A tyrosine on one of the target's helices, with leucines and phenylalanines on the helices nearby, marks this largely hydrophobic site. The target is a 5'-nucleotidase C-terminal domain-containing protein from Flavobacteriaceae, possibly just one domain of it, and the binder is a 67-residue minibinder.

Target sequence: MKKTRLSLFLLLSVILLSCKGNEVKPSEIKGQLIAIDEKIEPDAEIEEFVAPFKEHLNKTLDSTLAYNPNDMVKSDGDLNTAIGNLMADLVIEQANPIFKSRTGNEIDMVLLNHGGIRAGLNKGNISTRSAYALMPFENEIVVAELSGEKIKEMLTYLERAKTAHPVSGIQIEMDQDYKVTSAKINGEDFDEDKTYFVATSDYLQQGGDNMNFFKDPIQLYKVDYKLRNAIIDYFKKVDTLTVEKDNRFIRK

Starting binder: MTLIILLFLAAANEEGKAEKFGARVVSASFEGNRIVMVFEDTKGRRRRMEYRQIGEDDVKLLSFEKL

Predicted structure:
């Protein structure tokens, strides 16, 4: 009976990973421990077993998906950065067709977190490795239907945060004290009496980074699309990155 | 071995693409900075690898076990 549970657990783990979101605990083999000391010592045996994975995968990871004409880092602006704009814009570009097909509605805006940008993008060739460095998390894109009151809470959050959170579909102006003086969604003044479809990550929607305005949406829509996969698909689609800093989120 | 390689392998396995890389992930677990992977080669040999993340992309092998 000592190995049957391992095989069944391994098959179940693969299924659970395919079905999303389940915590997968490590398999333990308790039947015989003699190999632990033996396995620690022979580096050559370990390297021989893993070498095919590393060599093959490095070639795949490093193949070019797109060209980036300018260095991008998340510290390039007070409230607006090229990399933040890129990430927020690609979320609409990649997720809106799916959301529209499923619901008949359009995504009004995107909010992502500044801390979710884990690396810069260097000038030059962009690869799958670049996408993994940029977004190493298993976050999925979701669409939260938010009341105008929740959008007002979001704006207050951004006033307090004073950081270049990625946004798209909204234009925000702040004064020198980081107080919002203008907010426009799809070119129209923000309306507290409307509801809005806001794309974000499942991490943020669940209250990550204290974005509590996401936690009780009118309705939550799944897109079944990993944020990192959207990044990779976007890079394959455009060949050359063209997104720049602009005036969507500024302090005057 | 790096964290990005382990993440890519786990994602490929979840999407049903792991066999395209000449070997497959049988299971993966990411719990804090601890990573446990079970690999299977083309001969059906299985190895359990336990790693610890020690940097942005760096991992340290903690254990290696024949299954």
């Amino acid at each position: 009976m000592k190995k049957t549970r391992l095989s069944l657990f391994l098959l179940l783990s693969v299924i659970l990973l395919s079905c999303k979101g389940n915590e997968v605990k490590p398999s333990e083999i308790k039947g015989q421990l003699i190999a632990i000391d033996e396995k620690i010592e022979p580096d050559a045996e370990i390297e021989e077993f893993v070498a095919p994975f590393k060599e093959h995968l490095n070639k795949t990871l490093d193949s070019t998906l797109a060209y980036n004409p300018n260095d991008m880092v998340k510290s390039d602006g007070d409230l607006n950065t090229a990399i933040g704009n890129l990430m927020a814009d690609l979320v609409i570009e990649q997720a809106n067709p799916i959301f529209k097909s499923r619901t008949g509605n359009e995504i009004d805006m995107v909010l992502l977190n500044h801390g979710g940008i884990r690396a810069g993008l260097n000038k030059g060739n962009i690869s799958t490795r670049s996408a993994y460095a940029l977004m190493p998390f298993e976050n999925e894109i979701v669409v939260a239907e938010l009341s105008g009151e929740k959008i007002k809470e979001m704006l207050t959050y951004l006033e307090r945060a004073k950081t270049a959170h990625p946004v798209s579909g909204i234009q925000i102006e702040m004064d020198q004290d980081y107080k919002v003086t203008s907010a426009k969604i799809n070119g129209e003044d923000f309306d507290e009496d409307k509801t809005y479809f806001v794309a974000t990550s499942d991490y943020l929607q669940q209250g990550g980074d204290n974005m509590n305005f996401f936690k009780d949406p009118i309705q939550l829509y799944k897109v079944d699309y990993k944020l990192r996969n959207a990044i990779i698909d976007y890079f394959k689609k455009v060949d050359t990155l063209t997104v720049e800093k602009d005036n969507r989120f500024i302090r005057k | 071995m790096t964290l990005i390689i382990l993440l890519f392998l786990a994602a490929a396995n979840e999407e049903g693409k792991a066999e395209k890389f000449g070997a497959r992930v049988v299971s993966a677990s990411f719990e804090g900075n601890r990573i446990v992977m079970v690999f299977e080669d083309t001969k059906g040999r299985r190895r359990r690898m336990e790693y610890r993340q020690i940097g942005e992309d760096d991992v340290k092998l903690l254990s290696f076990e024949k299954l």

That tyrosine is the target's Y132, and the binder's I4, L7 and F8 gather around it from helix 1. The binder's strands cover the target's I46, F49 and F53. All structures and binding effects here are computed, and none has been measured in a laboratory. Each design applies swaps to the parent, the best binder so far.

## Design 1: A23Y

The binder's loop residue A23 rests against the target's F53. What happens with a tyrosine there?

Result: The swap is predicted to diminish binding, and the parent stays. No reliable pose emerges, so contacts cannot show whether the ring or its hydroxyl is responsible.

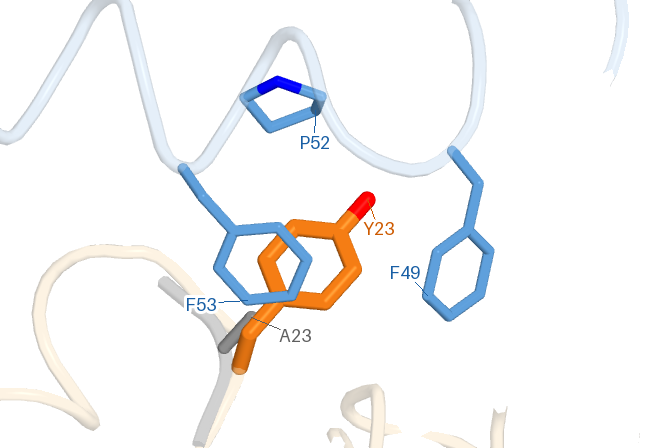
A23Y overlaid on the parent's pose near target F49, P52 and F53, with the old side chain gray, the new one orange and target residues blue. In every panel, a dashed line is a polar contact in that particular model; a bond that most other predictions lack is treated as absent in the text.

## Design 2: E15M+A23S+R48K+F64W

E15 in helix 1 grazes the target's N229, A23 meets F53, R48 in strand 3 has no lasting contact, and F64 in strand 4 lies against target E45 and I46. How do these four swaps fare together?

Result: The calculation disfavors the set, which is dropped. The binder's placement is uncertain, and no single swap can be blamed.

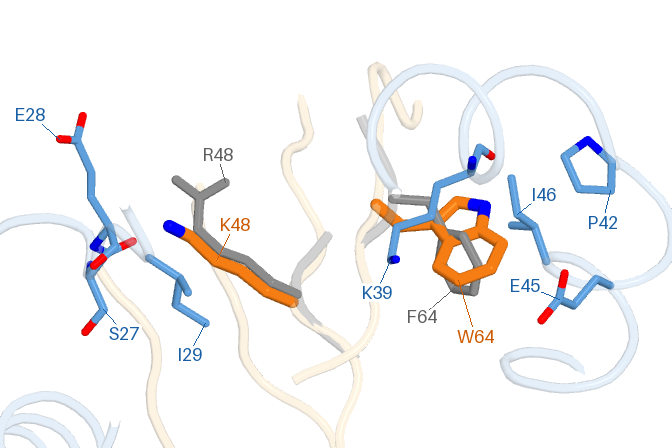
F64W and R48K overlaid on the parent's pose, near target residues including E45 and I46.

## Design 3: E14I

In helix 1, E14 forms a salt bridge with the target's K226 but sits near the like-charged E138. What does an uncharged isoleucine do?

Result: It is predicted to destabilize the complex and is not kept. There is no trustworthy pose, but the salt bridge may be worth more than the repulsion costs.

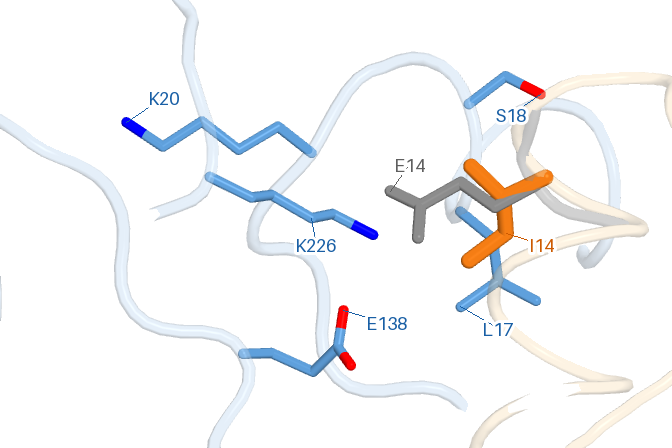
E14I overlaid on the parent's pose, with target residues including E138 and K226.

## Design 4: R47V

R47 in strand 3 leans on the target's F49. Does a short, branched side chain make a difference?

Result: Predicted binding is essentially unchanged, so the parent stands. The pose shifts and valine also meets F49, suggesting that a nonpolar surface is enough for this contact.

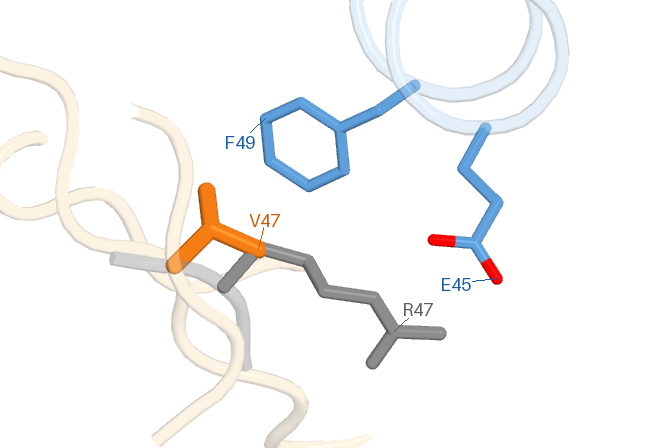
R47V beside target E45 and F49.

## Design 5: E15N

The binder's E15 only brushes the target's N229. What follows when it becomes a shorter, neutral asparagine?

Result: This design is disfavored by the calculation and set aside. The binder moves, and N15 finds no stable partner. Glutamate's charge or reach may matter more than its faint contact implies.

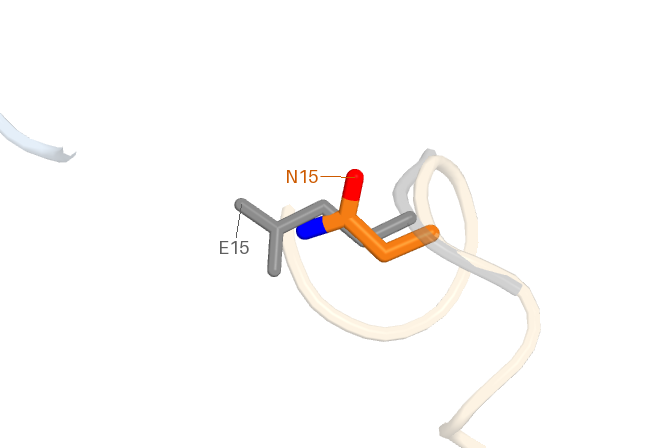
E15N with the parent overlaid on the new pose, and no target residue close enough to draw.

## Design 6: A23G+F39H+E65D+K66S

A23 touches the target's F53, and F39 in strand 2 presses on target F49 and F53. In strand 4, E65 has no regular partner, while K66 pairs with target E45. What is the effect of changing all four?

Result: The combination is predicted to diminish binding sharply, and the parent remains. No dependable pose is found. Losing both hydrophobic surface and a salt bridge could explain this, though the swaps cannot be separated.

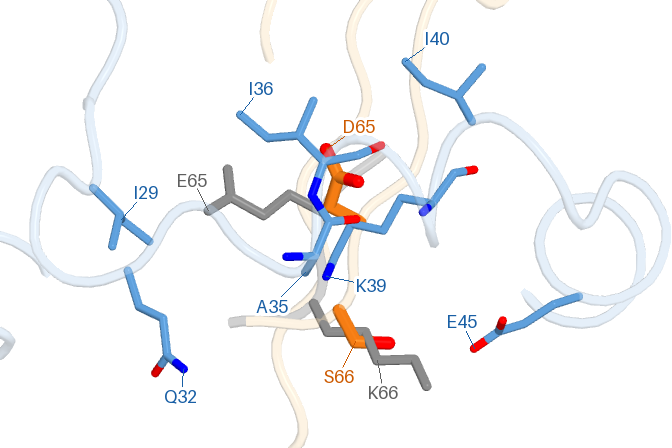
E65D and K66S overlaid on the parent's pose, near target residues including K39 and E45.

## Design 7: E15F

Back at the binder's E15, with its light touch on target N229, how does an aromatic ring do?

Result: The calculation strongly disfavors it and settles on no clear pose, so E15 stays. Both phenylalanine and asparagine remove a negative charge, which may be their shared cost, but the contacts do not establish this.

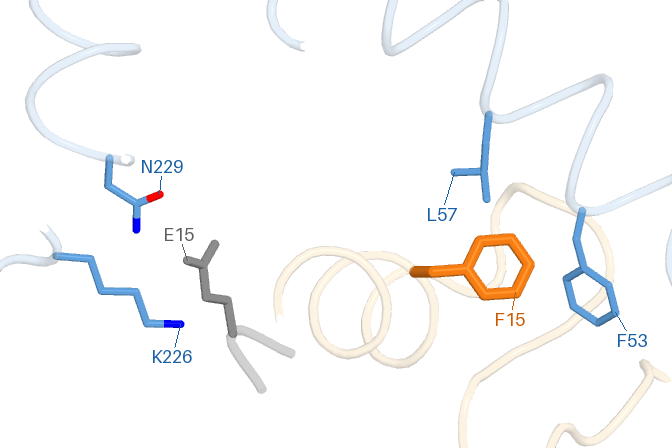
E15F overlaid on the parent's pose among target F53, L57, K226 and N229.

## Design 8: I5Q+A11Q+E31S+M49Y

In helix 1, I5 skims the target's L57, N58 and L61, and A11 skims Y132 and R228. E31 in strand 1 has no consistent contact, and the binder's M49 in strand 3 sits on the target's F49. Where do these swaps lead?

Result: Together they are predicted to boost binding, and this design becomes the parent. Q5 lies against target L57 and hydrogen-bonds to N58, while Q11 hydrogen-bonds to Y132, R228 and N229. Y49 covers target I46, F49 and V50 and hydrogen-bonds to the I46 backbone. S31 remains without a partner.

The pose shifts: the binder's F39 trades target F49 for V50, and F64 leaves E45. The new hydrogen bonds and broader packing plausibly drive the gain, but no swap can be credited alone.

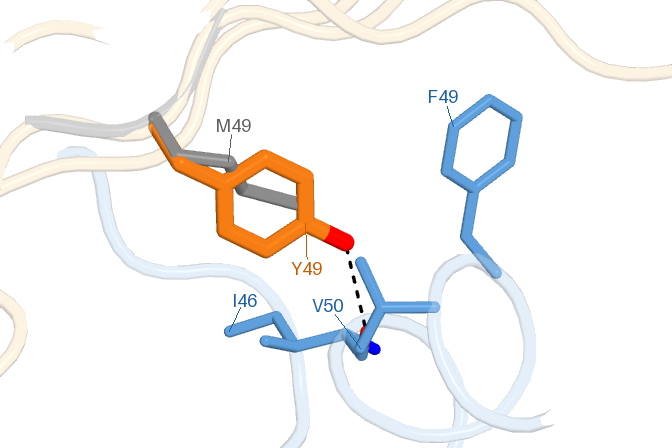
M49Y with the earlier binder overlaid on the new pose, beside target I46, F49 and V50.

## Design 9: L61I

The binder's L61 in strand 4 nestles against the target's I46. Does moving the side chain's branch point matter?

Result: The calculation shows no real preference, and leucine stays. In a shifted pose, I61 only grazes target I36 and I46, so close packing here may not be essential.

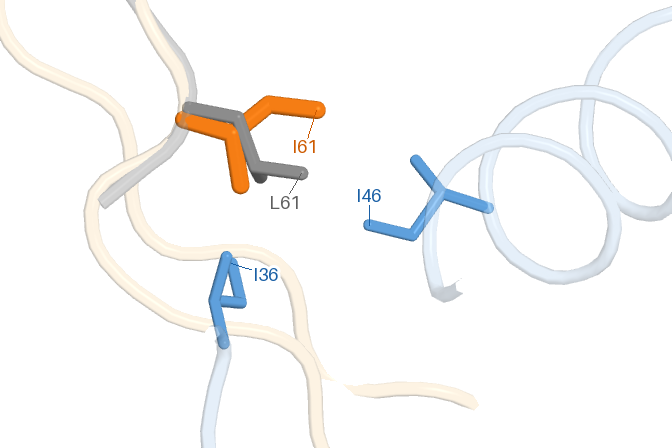
L61I with the parent overlaid on the new pose, near target I36 and I46.

## Design 10: A10K

A10 in helix 1 makes no sustained contact with the target. What comes of a long, positively charged side chain?

Result: Lysine is predicted to stabilize the complex and is carried forward. K10 forms a salt bridge with the target's E138, the likely source of the gain. It may also offset the repulsion between E138 and the binder's E14.

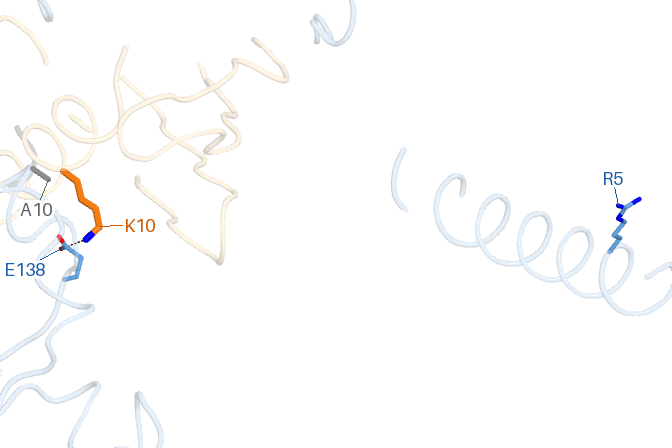
A10K with target R5 and E138.

## Design 11: E65Y

In the current parent, the binder's E65 rests on the target's G31 and L33. How does tyrosine compare?

Result: Predicted binding hardly moves, and the swap is not adopted. The pose shifts, with Y65 lying along target K30, G31, Q32 and L33 and hydrogen-bonding to the G31 backbone. Extra contacts outside the main site evidently need not improve a prediction.

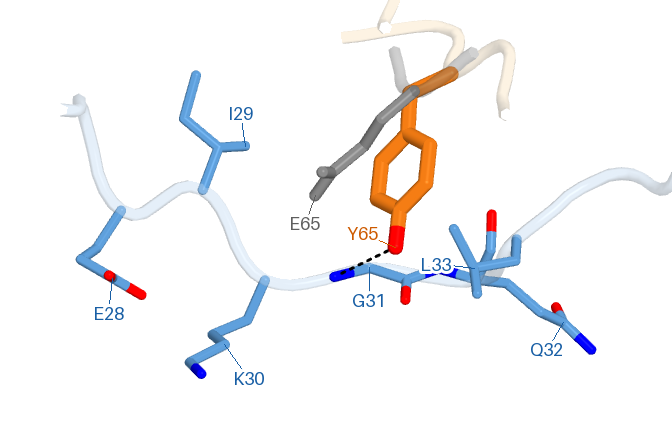
E65Y alongside target residues E28 through L33.

## Design 12: K20S

K20 in helix 2 now makes only glancing contact with the target's H56. What if it shrinks to serine?

Result: The swap is neither favored nor disfavored, and K20 stays. Serine brushes H56 just as lightly, so lysine's length and charge probably contribute little.

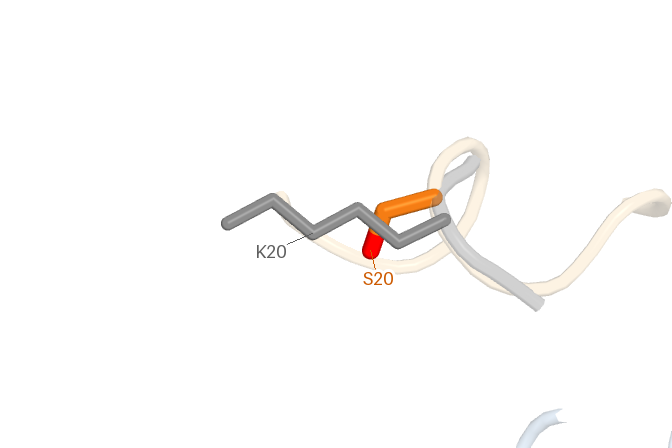
K20S, with no target residue close enough to draw.

## Design 13: A23F

The binder's A23 still touches the target's F53. What does phenylalanine do in this loop?

Result: The complex is predicted to be about as stable as before, so the parent is retained. F23 also meets F53 but gains no new partner, and a salt bridge between binder R47 and target E45 disappears. A ring evidently fits here, although the changed parent prevents a clean comparison with A23Y.

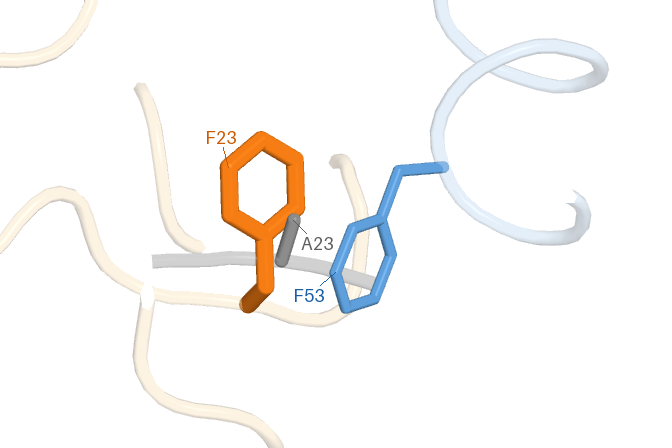
A23F next to target F53.

## Design 14: A23I

How does a branched aliphatic side chain fare in place of A23, against the same target F53?

Result: Isoleucine is favored by the calculation and joins the parent. I23 reaches both F49 and F53 of the target, although the binder's F39 loses V50 and R47 loses its salt bridge to E45. Its shape probably suits the space by the two rings better than alanine or an aromatic does.

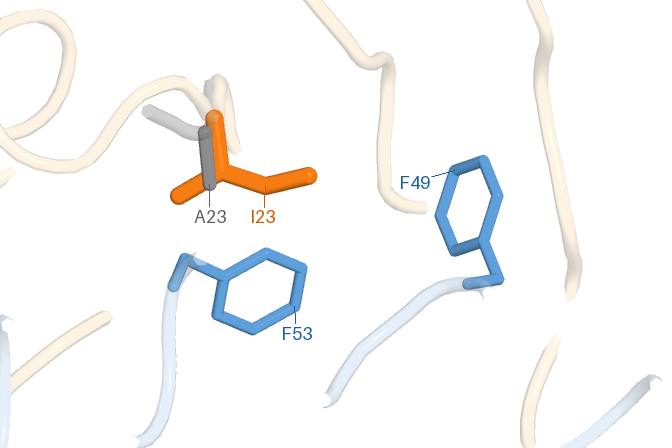
A23I with target F49 and F53.

## Design 15: F21M

F21 in helix 2 spreads over the target's H56, L57 and T60. What changes with a flexible methionine?

Result: Predicted binding stays about level, and F21 is kept. M21 holds H56 and L57 but not T60, and the binder's I23 slips off target F49. The remaining hydrophobic contact seems sufficient.

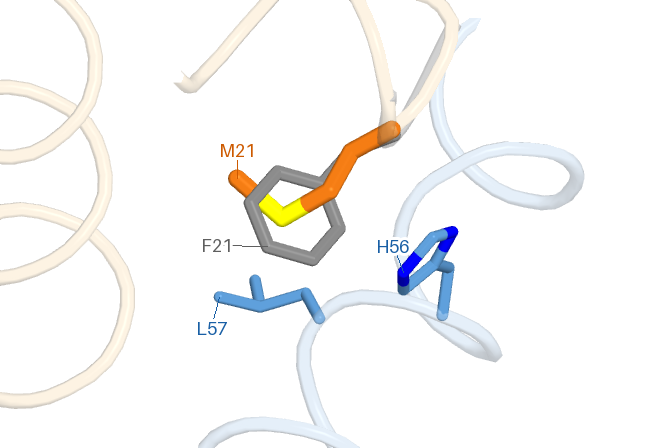
F21M with the parent overlaid on the new pose, beside target H56 and L57.

## What the predictions favor

The best binder is design 14, carrying I5Q+A10K+A11Q+A23I+E31S+M49Y. It is predicted to bind far better than the start, with a confidently modelled interface.

Final binder: MTLIQLLFLKQANEEGKAEKFGIRVVSASFSGNRIVMVFEDTKGRRRRYEYRQIGEDDVKLLSFEKL

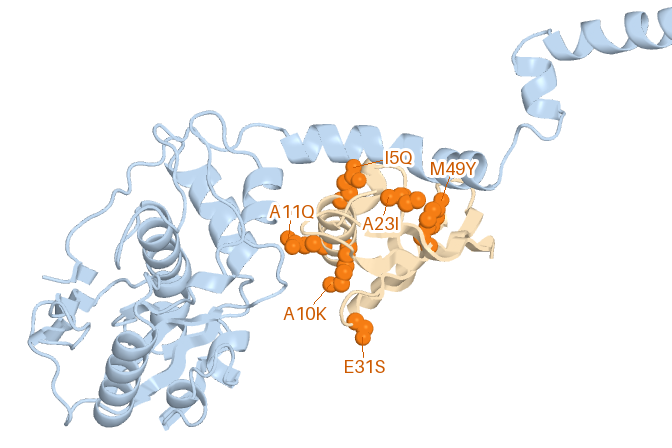
The whole final complex, with the target pale blue, the binder pale orange and side chains that differ from the start as orange spheres.

The predictions favor two hydrophobic patches. The binder's I4, L7 and F8 surround the target's Y132, though they were never varied. The binder's I23, F39 and Y49 cover the target's I46, F49, V50 and F53, with isoleucine the preferred residue tried at 23.

Around these patches, the favored binder has polar side chains with matching partners: K10 for target E138, E14 for K226 and K66 for E45. Q5 hydrogen-bonds to target N58, and Q11 to Y132, R228 and N229, although these glutamines and Y49 were tested only as a group.

Binder positions 20, 21, 47, 61 and 65 tolerate the single swaps tried without a predicted gain. The calculations argue against isoleucine at 14, asparagine or phenylalanine at 15, tyrosine at 23 (tried only in the starting binder), and stripping away F39 and K66 along with changes at 23 and 65.